# Designing a Minibinder for RsfS

The target was the bacterial ribosomal silencing factor RsfS.

Target sequence: MQGKALQDFVIDKIDDLKGQDIVTLDVKGKSSITDCMIICTGTSTRHVVSIANHVVQESRAAGLIPFGVEGENVADWVVVDLGDVIVHVMQEESRQLYELEKLWG

Starting binder: SFLMKEYTSNFVELAKLYVIAYLNGIDSEEIAEELERLAKKIRRLGREVEEVETEEEVEEVEEEMEEVKEELEEAAKKLAEKIKEKKRRSQ

Predicted complex (target, then binder):
Amino acid sequence: MQGKALQDFVIDKIDDLKGQDIVTLDVKGKSSITDCMIICTGTSTRHVVSIANHVVQESRAAGLIPFGVEGENVADWVVVDLGDVIVHVMQEESRQLYELEKLWG
Amino acid sequence: SFLMKEYTSNFVELAKLYVIAYLNGIDSEEIAEELERLAKKIRRLGREVEEVETEEEVEEVEEEMEEVKEELEEAAKKLAEKIKEKKRRSQ
């Protein structure tokens, strides 16, 4: 499963758990690390973990083992590497910190 | 392995910088070129992590991973300066 089919699969799994503000960022030809980044928002750290885990488990069930998962412990921003798609699940409240102040830590 | 953890950390940090630039509306050729340079380096190092066999090879890859980590920190600072500049202009 790859390309558009993988994108649609990921979006469907985020929607299953009511992930908010789903954005697809096409980076094919612009970045060497992936073709696409899908960003969504969870309403709490528990919701963020639930969305990320659902994507991971359903991806495994469909025969695509994630290359990596990072950030589950703090769960303000979880990243799931599926190869052609990198999934970003962000807690809404942490988003302002990542937009400006967190970069300067 | 320790190398794989370092690789994953660098990979994730790079991926986050792409998102941070997007969320803040940064359309900078300088940022895009720097992130792509680091993306190519990280992809190469990811392949090398799978191929290391000797202690010397492990140490060489670890050193390159630390260099990439430092370059990612510098790229983050550059991105943040552009974000601050954009926000000052919008005020």

All structures and binding changes described here were predicted by a computational model, not measured.

## Design 1: F11Y, Y18W, A80E

In the binder's first helix, F11 lay against target I33, D81 and I86, while Y18 touched target I33 and M37 and hydrogen-bonded to S31. A80, in the third helix, met target L103 and W104.

The predicted outcome was a large loss of affinity. Y11 added a hydrogen bond to the target's I33 backbone, but W18 lost the S31 bond and E80 made no steady contact. The missing bond may have mattered, though no replacement was isolated.

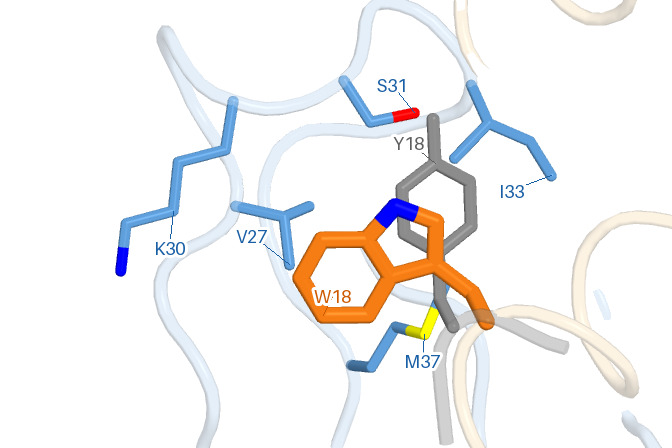
Y18W near target V27, K30, S31, I33 and M37, with the old side chain gray, the new one orange and target residues blue. Here and below, any dashes link polar atoms that lie close in one sampled model; the text counts only contacts that most of the models share.

## Design 2: F11W

This replacement enlarged the ring that touched target I33, D81 and I86.

The model classed it as strongly affinity-reducing. W11 retained only I33, and binder K16, I20 and N24 also lost contacts. The bulky indole probably fitted poorly and shifted the helix.

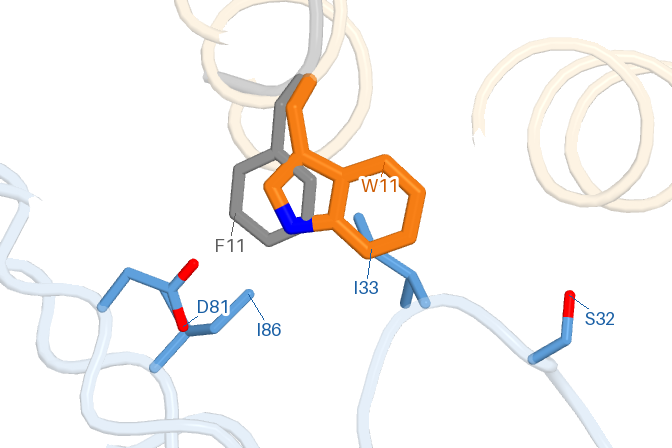
F11W near target S32, I33, D81 and I86.

## Design 3: Y22Q, A39G, K77R

Binder Y22 covered V23 and L25 on a target strand, A39 in the second helix touched target S32, and K77 grazed target W104.

These replacements were predicted to make binding less potent. Q22 kept only L25, G39 scarcely reached the target, and binder E36 lost its bond to the S32 backbone. Reduced nonpolar packing was a plausible cause.

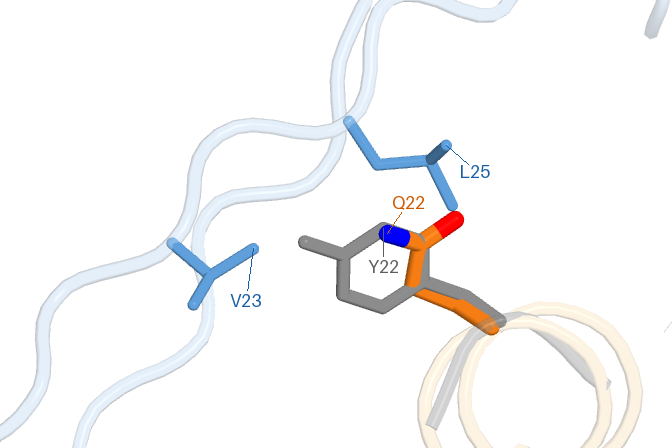
Y22Q beside target V23 and L25.

## Design 4: N24L

Binder N24 rested against E99 in a target helix.

Predicted binding after the replacement was far worse than that of the current lead, still the starting sequence. L24 met target L100 instead, while binder Y22 and L23 lost target V23 and M90, respectively. The new hydrophobic contact apparently came at its neighbors' expense.

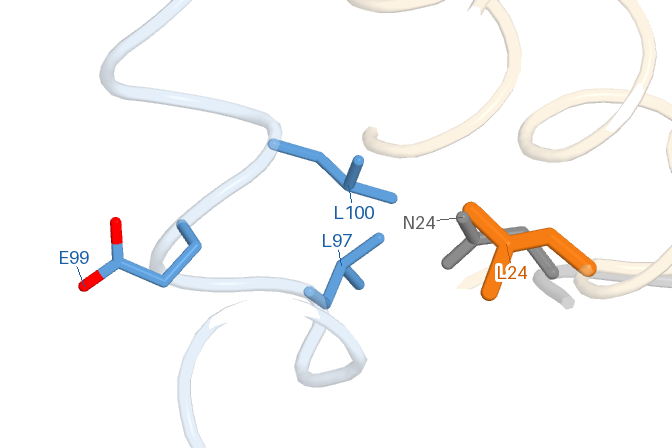
N24L near target L97, E99 and L100.

## Design 5: Y18Q, E36M, E81S

Binder Y18 and E36 hydrogen-bonded to target loop residues S31 and S32, respectively; binder E81 had no steady partner.

Together, the replacements appeared in the model to strongly disfavor binding. Q18 preserved the S31 bond but lost target I33, and M36 made no hydrogen bonds. A looser hold on this loop was the likely reason.

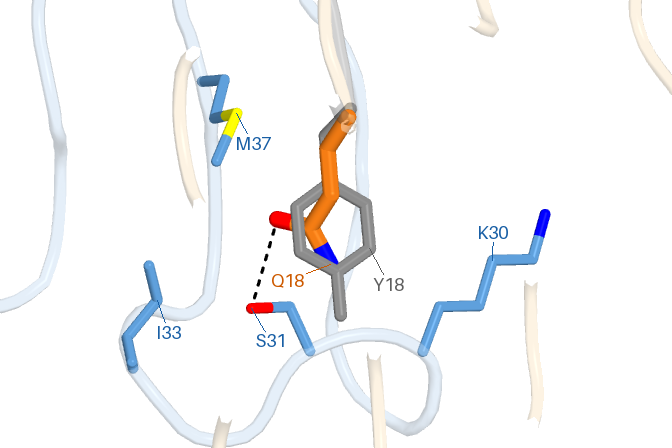
Y18Q near target K30, S31, I33 and M37.

## Design 6: F11L

Here leucine took the place of the ring lying against target I33, D81 and I86.

With this replacement, binding was predicted to improve, and the design became the current lead. L11 kept I33 and D81, and binder A39 gained target I33, although some other contacts disappeared. Given the tryptophan result, a smaller hydrophobic side chain probably let the helices settle more comfortably.

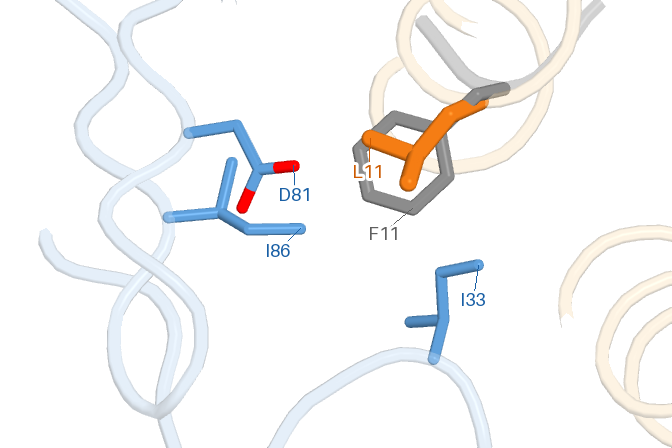
F11L beside target I33, D81 and I86.

## Design 7: S9K

Binder S9, in the first helix, only brushed target E70.

The prediction was essentially no change in affinity, so the lead stayed. K9 likewise only brushed E70, suggesting that opposite charges offer little without close contact.

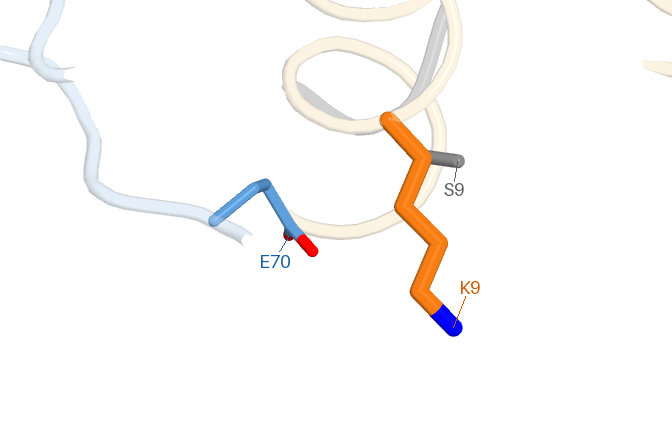
S9K near target E70.

## Design 8: S9T, Y22Q, A39E

In the current lead, S9 grazed target E70, Y22 touched target V23, L25 and I39, and A39 sat against target S32 and I33.

The model classed this combination as strongly affinity-reducing. It could not place the binder reliably, so the new contacts were unknown. Losing the aromatic ring or crowding the target loop with glutamate could have contributed.

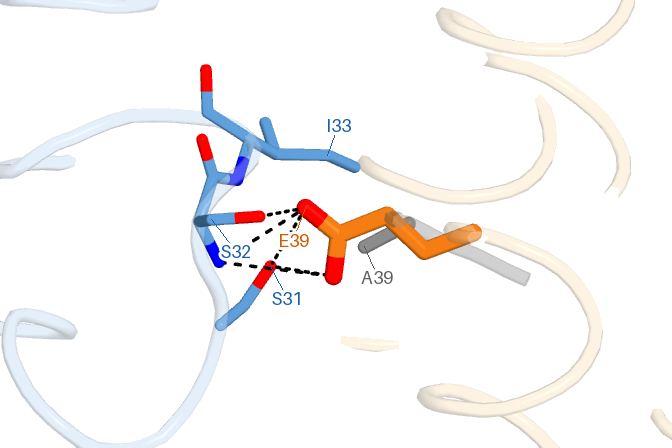
A39E near target S31, S32 and I33.

## Design 9: E36V

Binder E36 touched target S31 and hydrogen-bonded to the side chain and backbone of S32.

Valine was predicted to make the binder far less potent than the current lead. V36 touched only target K30, and binder A39 lost the loop. Binder Y18 gained a bond to the K30 backbone, but this apparently could not make up for the polar attachment to S32.

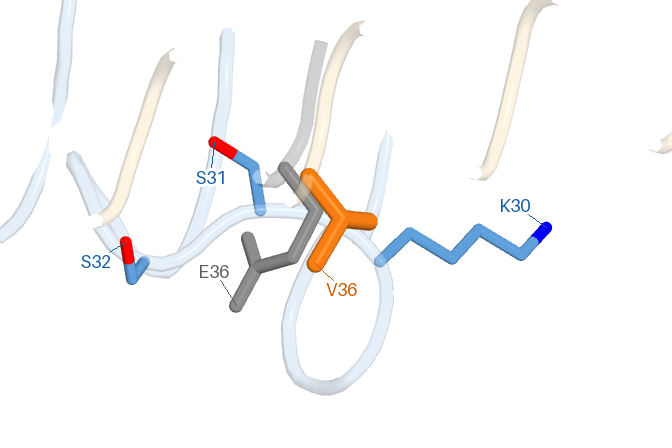
E36V near target K30, S31 and S32.

## Design 10: E36L

Leucine now replaced the same glutamate bonded to target S32.

Predicted binding was worse than that of the current lead. L36 touched target S31 but could not supply glutamate's hydrogen bonds. A new bond from the binder's A39 backbone to S32 may explain why the penalty was milder than with valine.

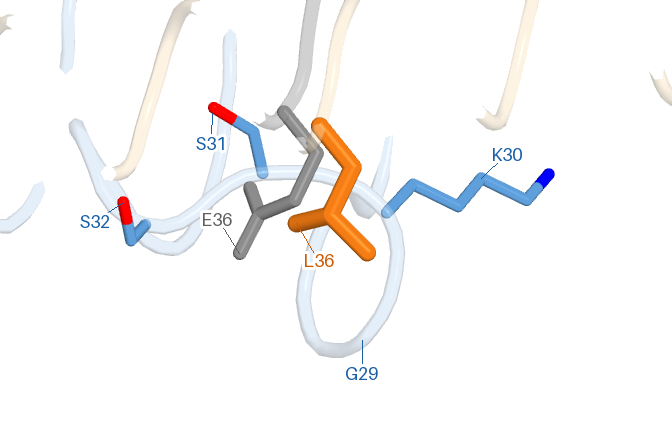
E36L near target G29, K30, S31 and S32.

## Design 11: Y18L, N24I, A39M

Binder Y18 bonded to target S31 and touched M37, N24 skimmed target Y98 and E99, and A39 adjoined target S32 and I33.

As a set, these replacements appeared to strongly disfavor computed binding. No dependable arrangement of the complex emerged. Leucine lacks tyrosine's hydroxyl and methionine needs more room than alanine, but the cause remained uncertain.

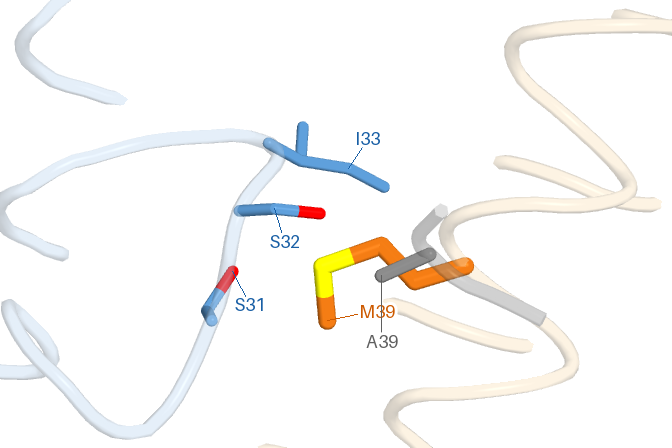
A39M near target S31, S32 and I33.

## Design 12: V12W, N24V, K87Y

Binder V12 faced E70 and V79 on the target's strands, N24 grazed target Y98 and E99, and K87 met target L103 and W104.

With these replacements, binding was expected to weaken greatly. The binder's position was again unresolved. Tryptophan may have been too large to lie against the sheet, although the other replacements could also have been responsible.

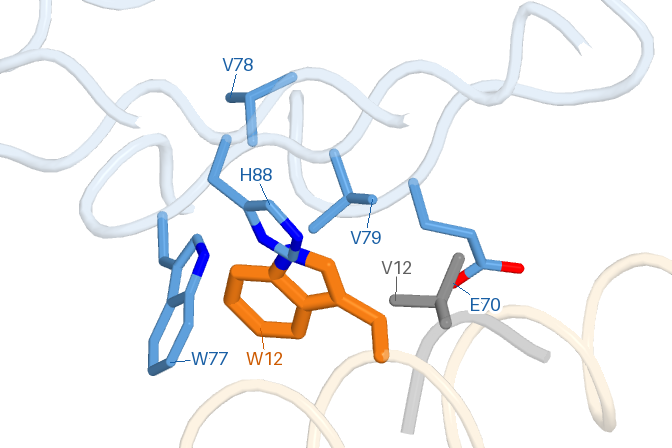
V12W laid onto the earlier design's pose, near target E70, W77, V78, V79 and H88.

## Design 13: V12A, L23F, A80E

Binder V12 touched target E70 and V79, L23 touched target M90, and A80 no longer had a steady partner.

The predicted outcome was a gain of affinity, and all three replacements were carried forward into the new lead. A12 kept valine's partners, F23 extended from M90 to target R95 and E99, and E80 made no lasting contact. Binder T8 also reached target V69, and binder R43 formed a salt bridge with target D81. Closer seating and a broader aromatic surface may have helped, but their contributions were not separated.

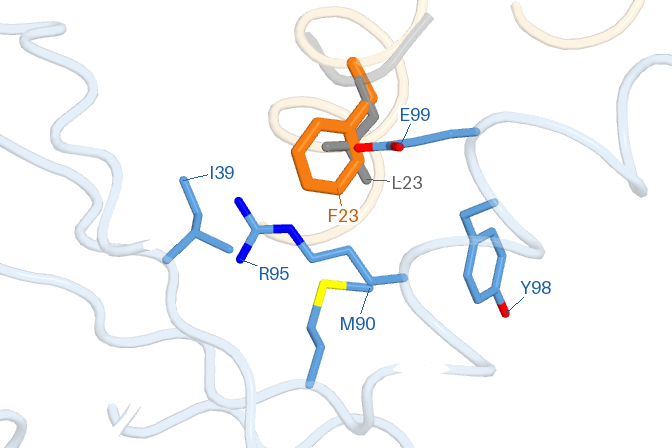
L23F among target I39, M90, R95, Y98 and E99.

## Design 14: K16E, E36N, E50H

Binder K16 lay across target W77 and V79, E36 bonded to target S32, and E50 had no steady partner.

The model classed the combination as strongly affinity-reducing. E16 kept lysine's partners, but N36 bonded only to the S32 backbone. That incomplete attachment, or the charge reversal facing an acidic target, might have accounted for the result.

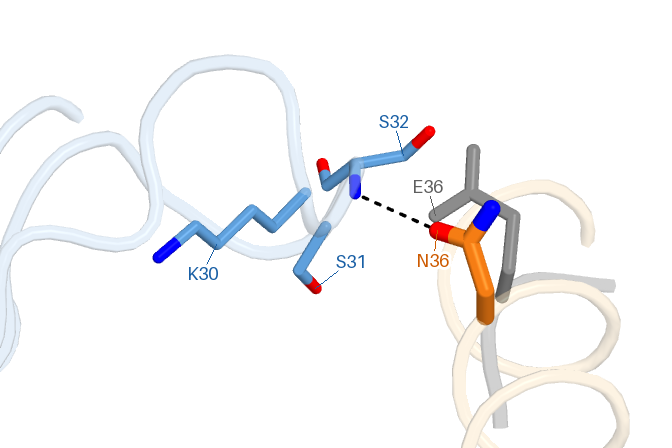
E36N near target K30, S31 and S32.

## Design 15: M4R, A15S, L72V

Binder M4 brushed target F67, A15 touched target I86, and L72 made no steady target contact.

These replacements were predicted to leave the binder about as potent as the current lead, which was retained. S15 kept I86 and added a hydrogen bond to target H88. The cost of burying a hydroxyl may have offset that bond.

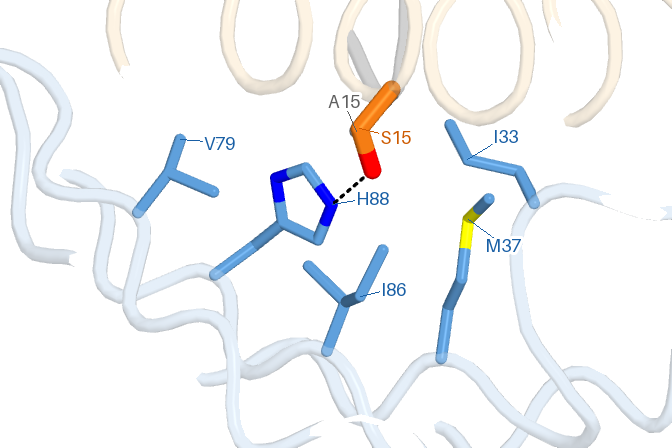
A15S among target I33, M37, V79, I86 and H88.

## Design 16: E13Q

Binder E13, in the first helix, had no lasting contact with the target.

Predicted binding after the replacement was on par with that of the current lead, and it was not adopted. Q13 only grazed target L103 and W104, suggesting a peripheral position where charge mattered little.

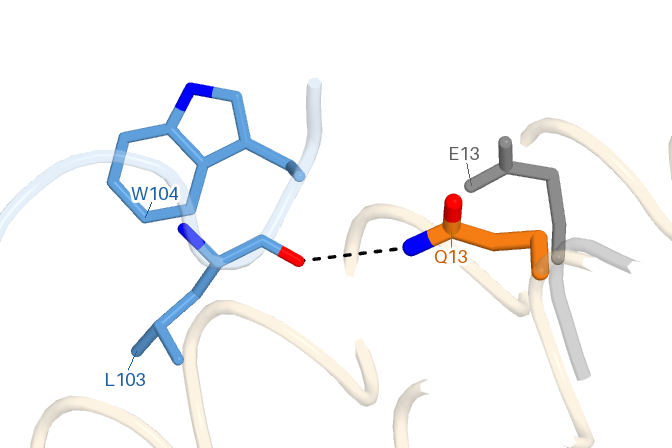
E13Q near target L103 and W104.

## Design 17: S9K, E36D, L72V

Binder S9 skimmed target E70, E36 bonded to target S32, and L72 had no steady partner.

Together, the replacements appeared binding-neutral in the model, leaving the lead unchanged. K9 touched E70, and D36 preserved the bonds to the S32 side chain and backbone. The shorter carboxylate could apparently do glutamate's job.

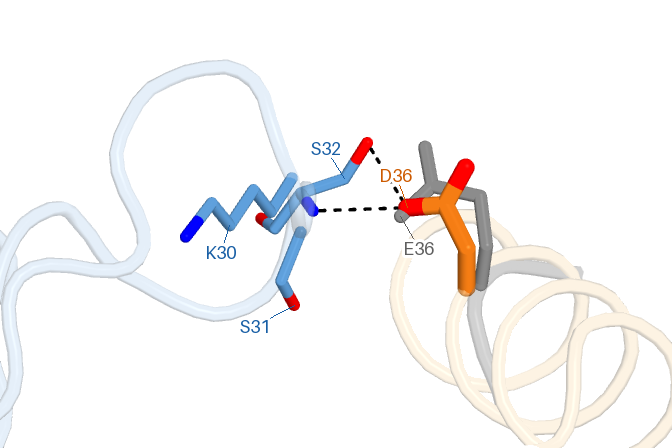
E36D near target K30, S31 and S32.

## What the target wants from a binder

The best binder was Design 13, carrying F11L, V12A, L23F and A80E. It had a confidently modelled interface and was predicted to bind far better than the starting sequence.

Final binder: SFLMKEYTSNLAELAKLYVIAYFNGIDSEEIAEELERLAKKIRRLGREVEEVETEEEVEEVEEEMEEVKEELEEAAKKLEEKIKEKKRRSQ

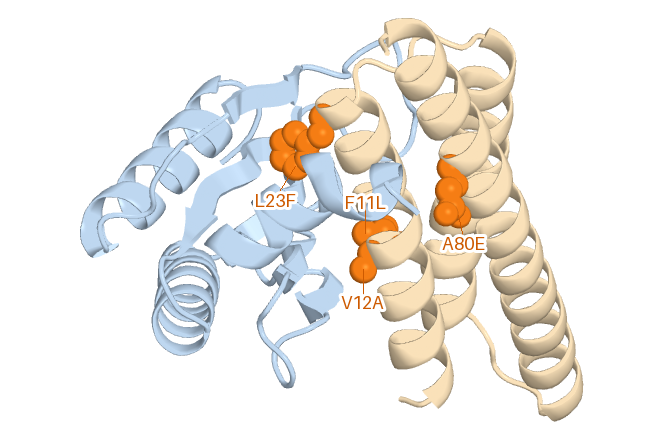
The final complex, with the target pale blue, the binder pale orange and side chains that differ from the start shown as orange spheres.

The predictions favored a first helix lying close against the target's sheet, with leucine at binder position 11, small residues at 12 and 15, and V19 against target I39, W77 and H88. The best design placed aromatic rings at binder positions 18, 22 and 23: Y18 bonded to target S31, Y22 covered V23 and L25, and F23 spanned M90, R95 and E99. Binder N24 bonded to the target's Y98 backbone.

In the second helix, the predictions favored a carboxylate at position 36 to hold target S32, with A39 beside the loop and R43 paired with target D81. Binder positions 9 and 13 appeared tolerant.

The clearest things to avoid were tryptophan at binder position 11, leucine at 24 and hydrophobic residues at 36. Designs that replaced Y18, Y22 or A39 were also predicted to bind worse, though always with other replacements present.